Designing a nanobody against a minor tail protein

The site on this minor tail protein mixes two kinds of chemistry. Aromatic and aliphatic side chains, spread over helices, strands and loops, lie among acids and arginines. A binder has to cover the nonpolar surface without leaving the neighboring charges stripped of water and short of partners. None of the binders described here was made or assayed, so all structures and effects on binding are predictions.

Target sequence: MSTAMAPATVGSILTTVEDLDALPVGTIVLGDPEGTHSYEDNRQLALQKRSDGDSPAYWFPSWDTDIFNAIASDEAVERFHLGPFQVLWLPPAG

Starting nanobody (VHH): QVQLQESGGGLVQPGGSLRLSCAASGTDHEIPSMGWYRQAPGKERELVASINYRLEAKYAESVEGRFTISRDNVKNTLYLQMNSLKPEDTAMYYCRDEIFGSWGQGTQVTVSS

The predicted pose of the binder on its target:
Amino acid sequence: MSTAMAPATVGSILTTVEDLDALPVGTIVLGDPEGTHSYEDNRQLALQKRSDGDSPAYWFPSWDTDIFNAIASDEAVERFHLGPFQVLWLPPAG
Amino acid sequence: QVQLQESGGGLVQPGGSLRLSCAASGTDHEIPSMGWYRQAPGKERELVASINYRLEAKYAESVEGRFTISRDNVKNTLYLQMNSLKPEDTAMYYCRDEIFGSWGQGTQVTVSS
């Protein structure tokens, strides 16, 4: 079963590393948009995809621009279980 | 429910060493960034050291060269090796999930002759 991935739009719910990697630099997503992963603390986290001009791009917590806390797509999905991800904003086409 | 529990504090003489541990429980996934903070009586809580999941570390200037932060991602455990302790290191030490802001209950370190 082969599928061509439809382009993500604002509101899209994404779950895979490949989906996150396909998003343009500048995209803002919300992790755990329904709050289903809630523990003692709220795990809904806004992330923005950024690049310093070198590959790869990373996802930054909305409160921090320090690469120290930046998260790769595979880490966000597979290691830290921050998903699913809802697209909040897409950068304008250039 | 994520819970953070510090241990390893105690009374030590100046020049001595202690190793603090912080165990994370109530979760089966890794925490992206963790840190050690301390609060002396009458002072604000201050950052001592942070470490990310890539094992990169940052230190407060006052402890650099004397303290070493480390983590075991498999055990979800954070460590602080404290060497060459000074009376000014006396404080309650807390571990923290740096991304989501969860705090441990703290472990007391007292450096006194």

Numbering is sequential along each chain and follows no antibody scheme. In the starting model, the binder's CDR1 lay mainly against target R79, F80 and H81, CDR2 covered target F68 and reached E75, and CDR3 met the surface around target L45. Each round mutated the best design so far.

Round 1 tested N52M in CDR2, where the asparagine lay against target F68 and hydrogen-bonded to its backbone. The modelled interface deteriorated, and the starting design was retained. The mutant could not be placed reliably, so its contacts are unknown, but the cost may reflect methionine's inability to replace the amide's hydrogen bond.

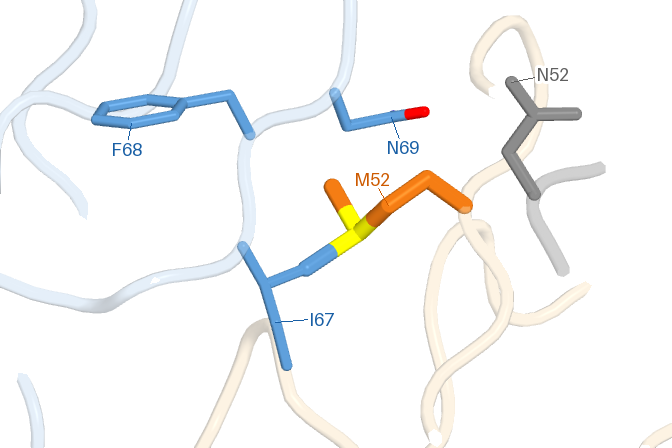
The N52M site, with the old side chain in gray, the new one in orange and target I67, F68 and N69 in blue. Throughout, dashed lines are the polar contacts of just the one model drawn; only those that persist from model to model count as bonds in the text.

Round 2 made F100Y in CDR3, whose phenylalanine rested on target R43 and L45. The mutation was predicted to stabilize the complex and was carried forward. The tyrosine kept L45 and traded R43 for target S38, Y39 and Q44. The binder's N terminus also engaged: Q1 and V2 hydrogen-bonded to the backbone of target E40 and S38, respectively, and L4 met target Y39. A ring with a hydroxyl may suit this boundary between a leucine and a polar loop.

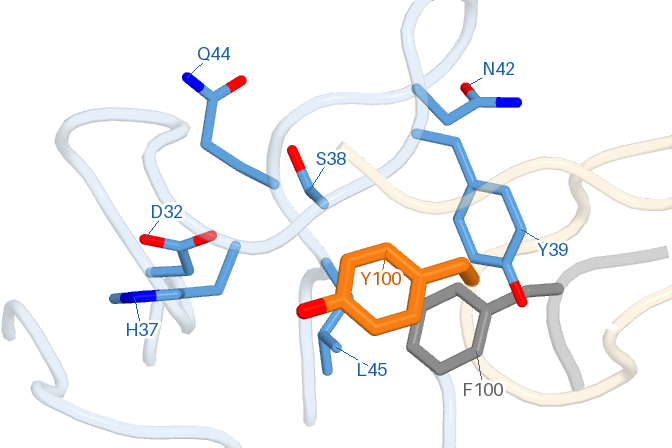
F100Y with target S38, Y39, Q44 and L45.

Round 3 combined R96W and Y100F in CDR3. Binder R96 only grazed target W63, while Y100 touched target S38, Y39, Q44 and L45. The modelled interaction became much weaker, and both mutations were dropped. The tryptophan found no lasting contact, the phenylalanine returned to target R43, L45 and L82, and the new N-terminal contacts vanished. Undoing round 2 presumably explains part of the loss, and its size suggests that R96W added to it.

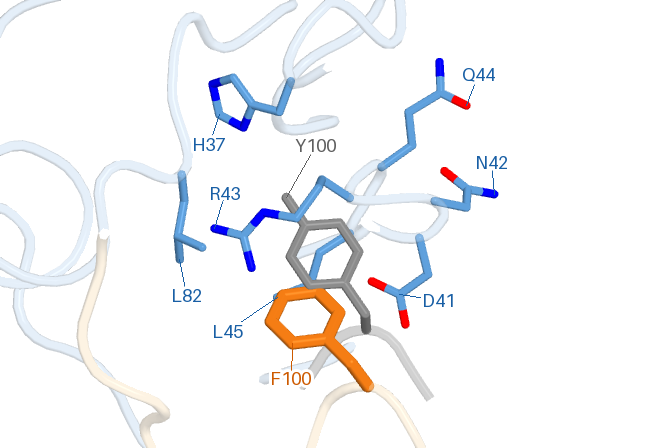
Y100F with target R43, Q44, L45 and L82.

Round 4 introduced Y53I in CDR2. This tyrosine hydrogen-bonded to target E75 and lay along the helical residues E75, R79 and F80. The change was predicted to destabilize the complex severely and was discarded. No dependable bound arrangement emerged, but isoleucine has neither the broad ring nor the hydroxyl, and probably could not serve the acid and the nonpolar surface together.

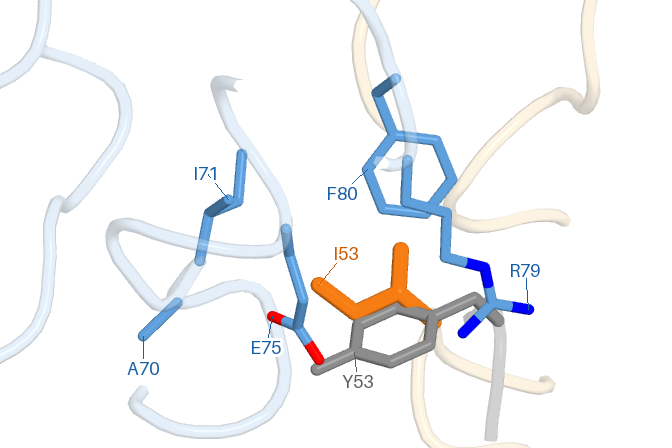
Y53I with target I71, E75, R79 and F80.

In round 5, Y100L replaced the ring that sat against target S38, Y39, Q44 and L45. The modelled interaction weakened, so tyrosine stayed. Leucine held only Y39 and L45, and binder I99 lost a contact with target I71. Hydrophobicity alone seemed insufficient here, perhaps because leucine covers less of the loop.

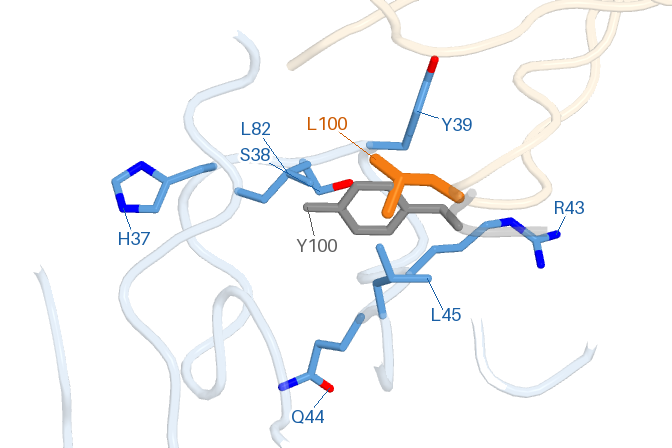
Y100L with target S38, Y39, Q44 and L45.

Round 6 tried E30P in CDR1, where the glutamate formed a salt bridge with target R79 and touched F80. The modelled interface deteriorated, and the mutation was set aside. Proline preserved the F80 contact but not the charge pair. Binder Y53 also lost its hold on target E75, and binder P32 left target I71, suggesting that a constrained backbone disturbed the neighbors as well.

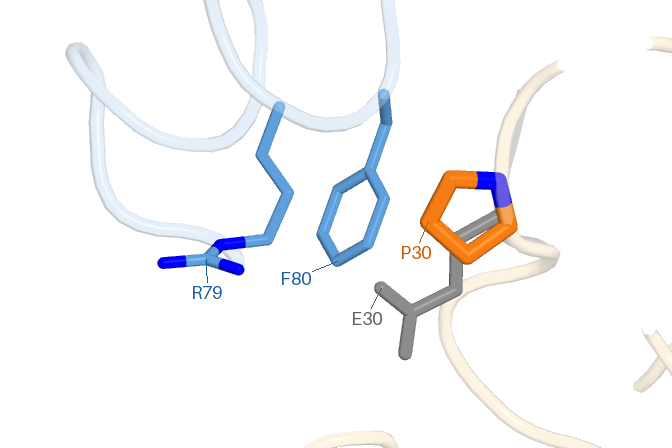
E30P with target R79 and F80.

Round 7 made P32I, changing a CDR1 proline that touched target I71 and F80. The modelled interface improved, and this became the best design so far. Isoleucine kept both contacts and added target N69 as the binder shifted position. Binder Y53 reached target I71, I99 met target W63, and Y100 hydrogen-bonded to the backbone of target R43, while the hydrogen bonds from binder Q1 and V2 were lost. The larger side chain may have filled the nonpolar patch better, although freeing the backbone from proline could also have helped.

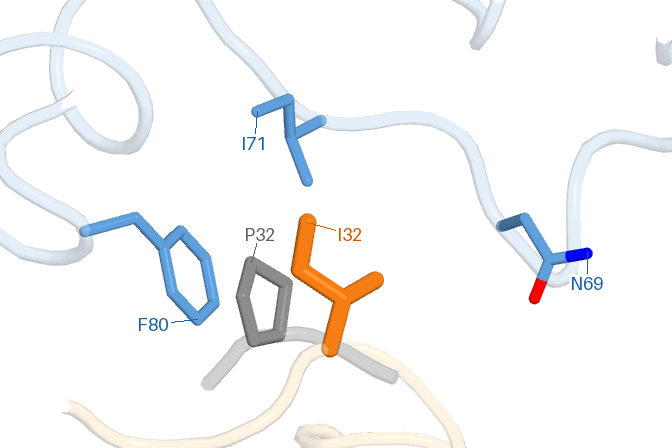
P32I with target N69, I71 and F80.

Round 8 tested I99L in CDR3, where isoleucine nestled among target L45, W63 and N69. The swap was predicted to destabilize the complex and was not kept. Leucine retained W63 and N69 but touched target P61 instead of L45, and binder I32 lost target N69. Since the two side chains are isomers, the position of the branch probably mattered.

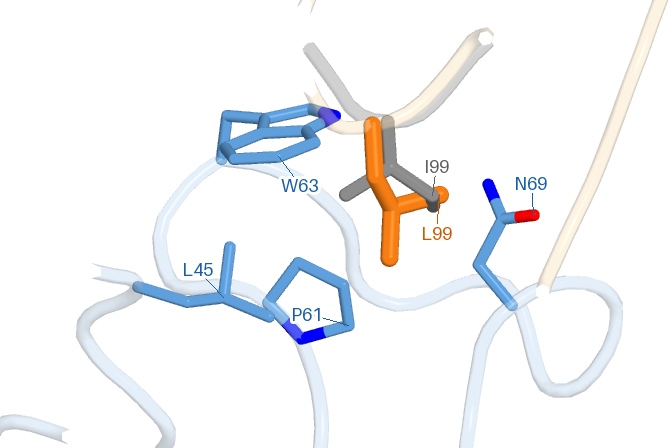
I99L with target L45, P61, W63 and N69.

Round 9 introduced G26E at a CDR1 glycine that just brushed target D41. The modelled interaction was essentially unchanged, and glycine remained. The glutamate made no persistent contact with the target, consistent with a side chain left in solvent.

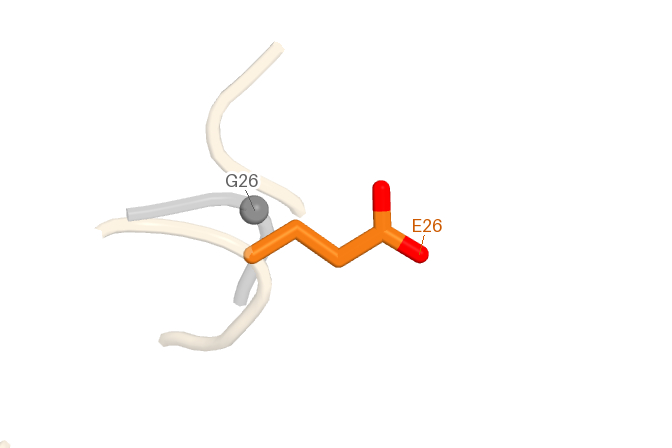
G26E, with no target residue near enough to be drawn.

In round 10, Y53N replaced the tyrosine that now touched target I71, E75, R79 and F80 and hydrogen-bonded to E75. The modelled interaction got weaker, and the mutation was dropped. Asparagine still bonded to E75 and touched F80, and its backbone formed a hydrogen bond to R79. However, the packing against I71, E75 and R79 was gone, as was the contact of binder I32 with target N69. Together with round 4, this suggested that neither a small polar group nor an aliphatic one could stand in for the ring.

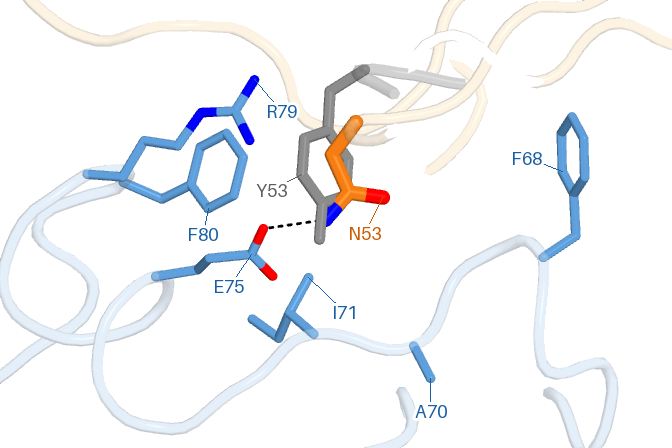
Y53N with target I71, E75, R79 and F80.

Round 11 paired D28S with H29E in CDR1. The aspartate had no stable partner on the target, and the histidine by now only skimmed target F80 and H81. The pair was predicted to stabilize the complex, and both were carried forward. S28 remained unengaged, whereas E29 lay against target Y39 and H81 and hydrogen-bonded to H81. Binder I32 lost its contact with target N69. The new hydrogen bond is a plausible source of the gain, but neither mutation was tested alone.

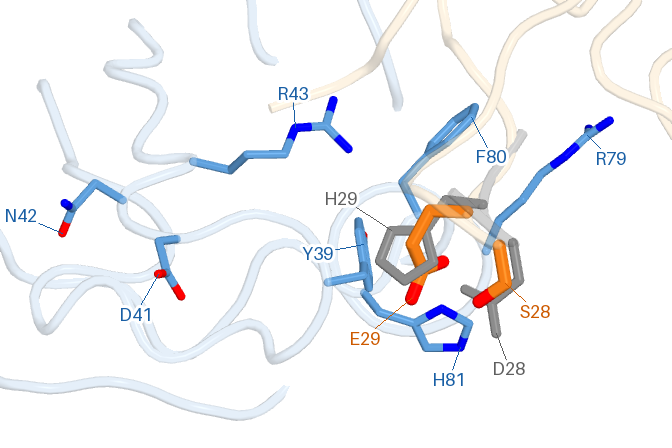
H29E and D28S with target Y39, R43, F80 and H81.

Round 12 made I99R, at the isoleucine contacting target L45, W63 and N69. The modelled interface deteriorated sharply, leaving the best design so far as it was. Arginine touched L45 and made a hydrogen bond from its backbone to W63, but no longer packed against W63 or N69. A long, charged side chain probably fitted poorly into this largely nonpolar spot, where it would be costly to shed its water.

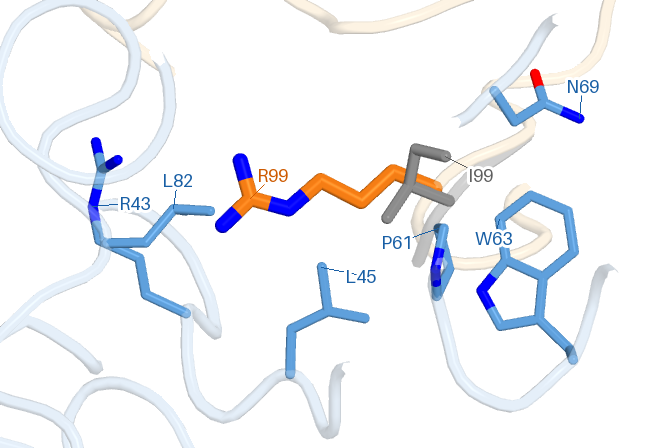
I99R with target R43, L45, W63 and N69.

Round 13 tried G26N, with the glycine now in marginal contact with target E40. The predicted stability of the complex stayed about the same, and the mutation was not adopted. Asparagine only grazed target Y39 and E40. As in round 9, this position appeared too peripheral to contribute much.

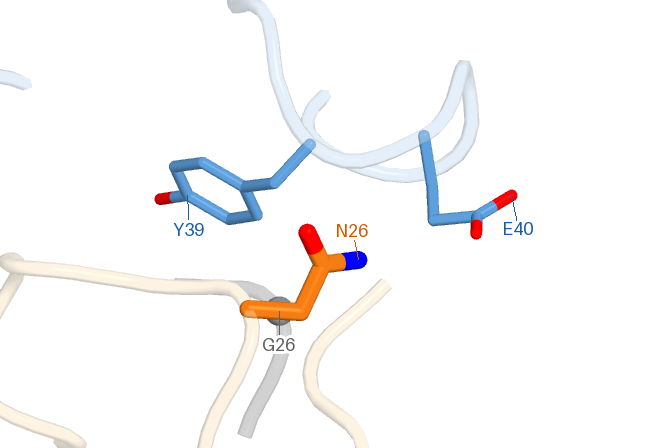
G26N with target Y39 and E40.

Round 14 tested E29L, replacing the glutamate that touched target Y39 and H81 and hydrogen-bonded to the latter. The modelled interaction weakened, so glutamate was retained. Leucine contacted the same two residues but could not form the hydrogen bond. This supported the idea that the polar end of E29 contributed something beyond covering the surface.

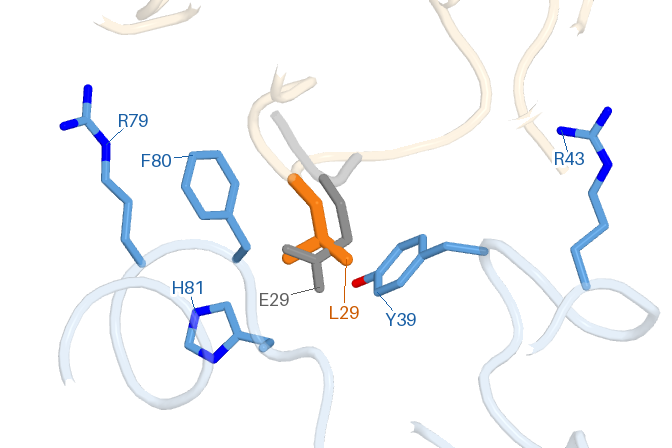
E29L with target Y39, R43 and H81.

Round 15 introduced I51Y in CDR2, where isoleucine scarcely reached target F68. The mutation was predicted to destabilize the complex and was discarded. Tyrosine engaged F68 no better. Nearby, binder Y53 exchanged its packing against target I71 for a hydrogen bond to the backbone of A70, and binder I32 gained target L82. The direct contacts do not explain the loss, though the bulkier residue may have displaced the loop.

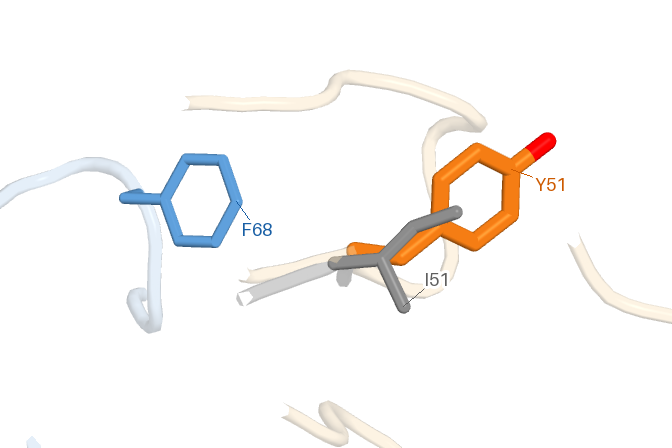
I51Y with target F68.

Round 16 combined R54A in CDR2 with Y100N in CDR3. The arginine hydrogen-bonded to the backbone of target I67 and A70, and the tyrosine now rested on target R43 and L45. The modelled interaction became far weaker, and neither change was kept. Alanine had no lasting contact, asparagine touched only target N42, and binder Y53 again traded target I71 for the A70 backbone. Two separate attachments were lost at once, so the cost cannot be divided between them.

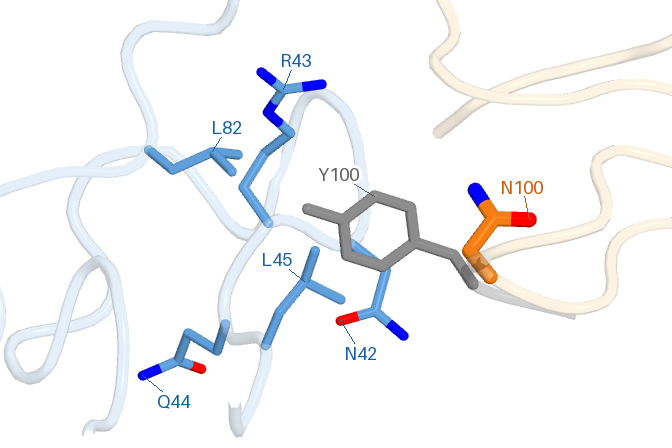
Y100N with target N42, R43 and L45.

Round 17 made E30V and Y100F together. Binder E30 paired with target R79 and touched F80, while Y100 lay on target R43 and L45. The modelled interface deteriorated, and the pair was dropped. Valine kept F80 but lost the salt bridge, and phenylalanine kept both of the tyrosine's contacts. The missing charge pair is a likely cause, in line with round 6, but round 2 suggests that removing the hydroxyl could also have mattered.

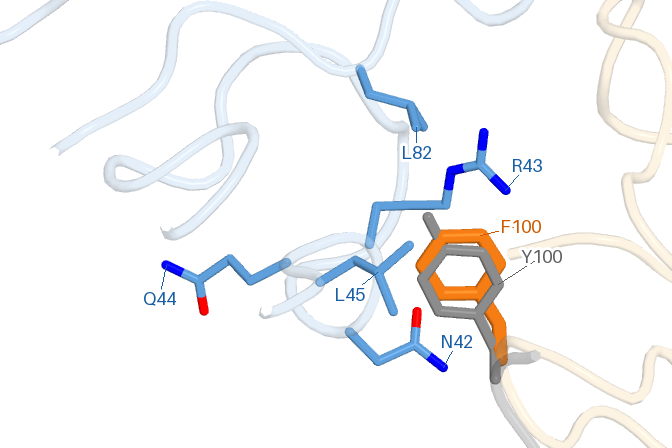
Y100F with target R43, L45 and L82.

Round 18 tested E98D at a CDR3 glutamate on the fringe of target W63. The modelled interface was neither appreciably better nor worse, and glutamate stayed. Aspartate remained just as marginal to W63, so shortening the side chain while preserving its charge apparently disturbed little.

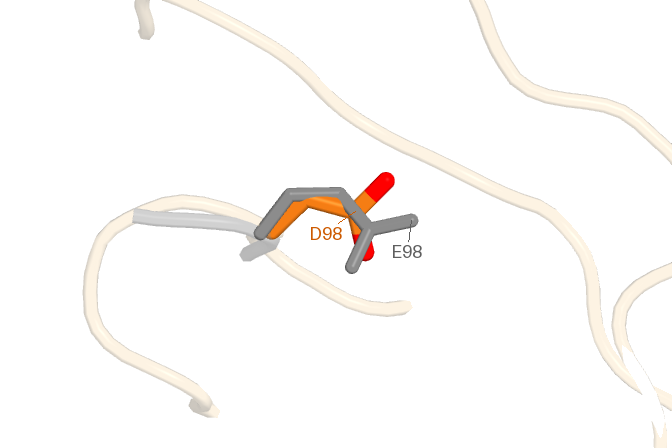
E98D, with no target residue close enough to appear.

The best design overall carried D28S, H29E, P32I and F100Y. Its interface was modelled with confidence, and its predicted interaction was much stronger than that of the starting nanobody.

Final sequence: QVQLQESGGGLVQPGGSLRLSCAASGTSEEIISMGWYRQAPGKERELVASINYRLEAKYAESVEGRFTISRDNVKNTLYLQMNSLKPEDTAMYYCRDEIYGSWGQGTQVTVSS

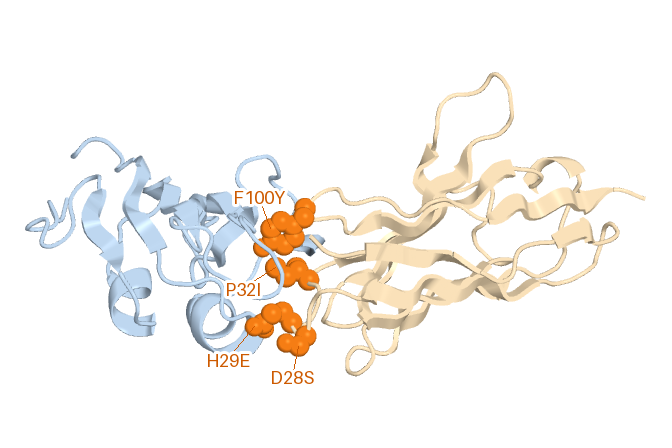
The whole final complex, with the target in pale blue, the binder in pale orange and the side chains that differ from the start as orange spheres.

The predictions favor a binder that covers this target's nonpolar patches with well-fitted side chains. Target I71 and F80 were best served by isoleucine at binder position 32 and tyrosine at 53, whose hydroxyl also reached target E75. Around target L45 and W63, the preference was for a beta-branched isoleucine at binder position 99, with tyrosine at 100 lying against target R43 and L45.

Around that packing, the predictions favor specific polar partners: glutamate at binder position 29 for target H81, glutamate at 30 for target R79, and asparagine at 52 for the backbone of target F68. Binder R54 bonded to the backbone of target I67 and A70, though it was only ever changed alongside another residue. Binder S33, S50 and K58 contacted target N69, F68 and D66, respectively, but were never varied.

The models argue against removing the rings at binder positions 53 and 100, replacing the polar groups at 29, 30 or 52 with nonpolar ones, and altering the branching or charge at 99. A bulky aromatic was also disfavored at 51 and probably at 96, even though both positions hardly met the target. The substitutions tried at 26 and 98 were tolerated but offered no predicted gain.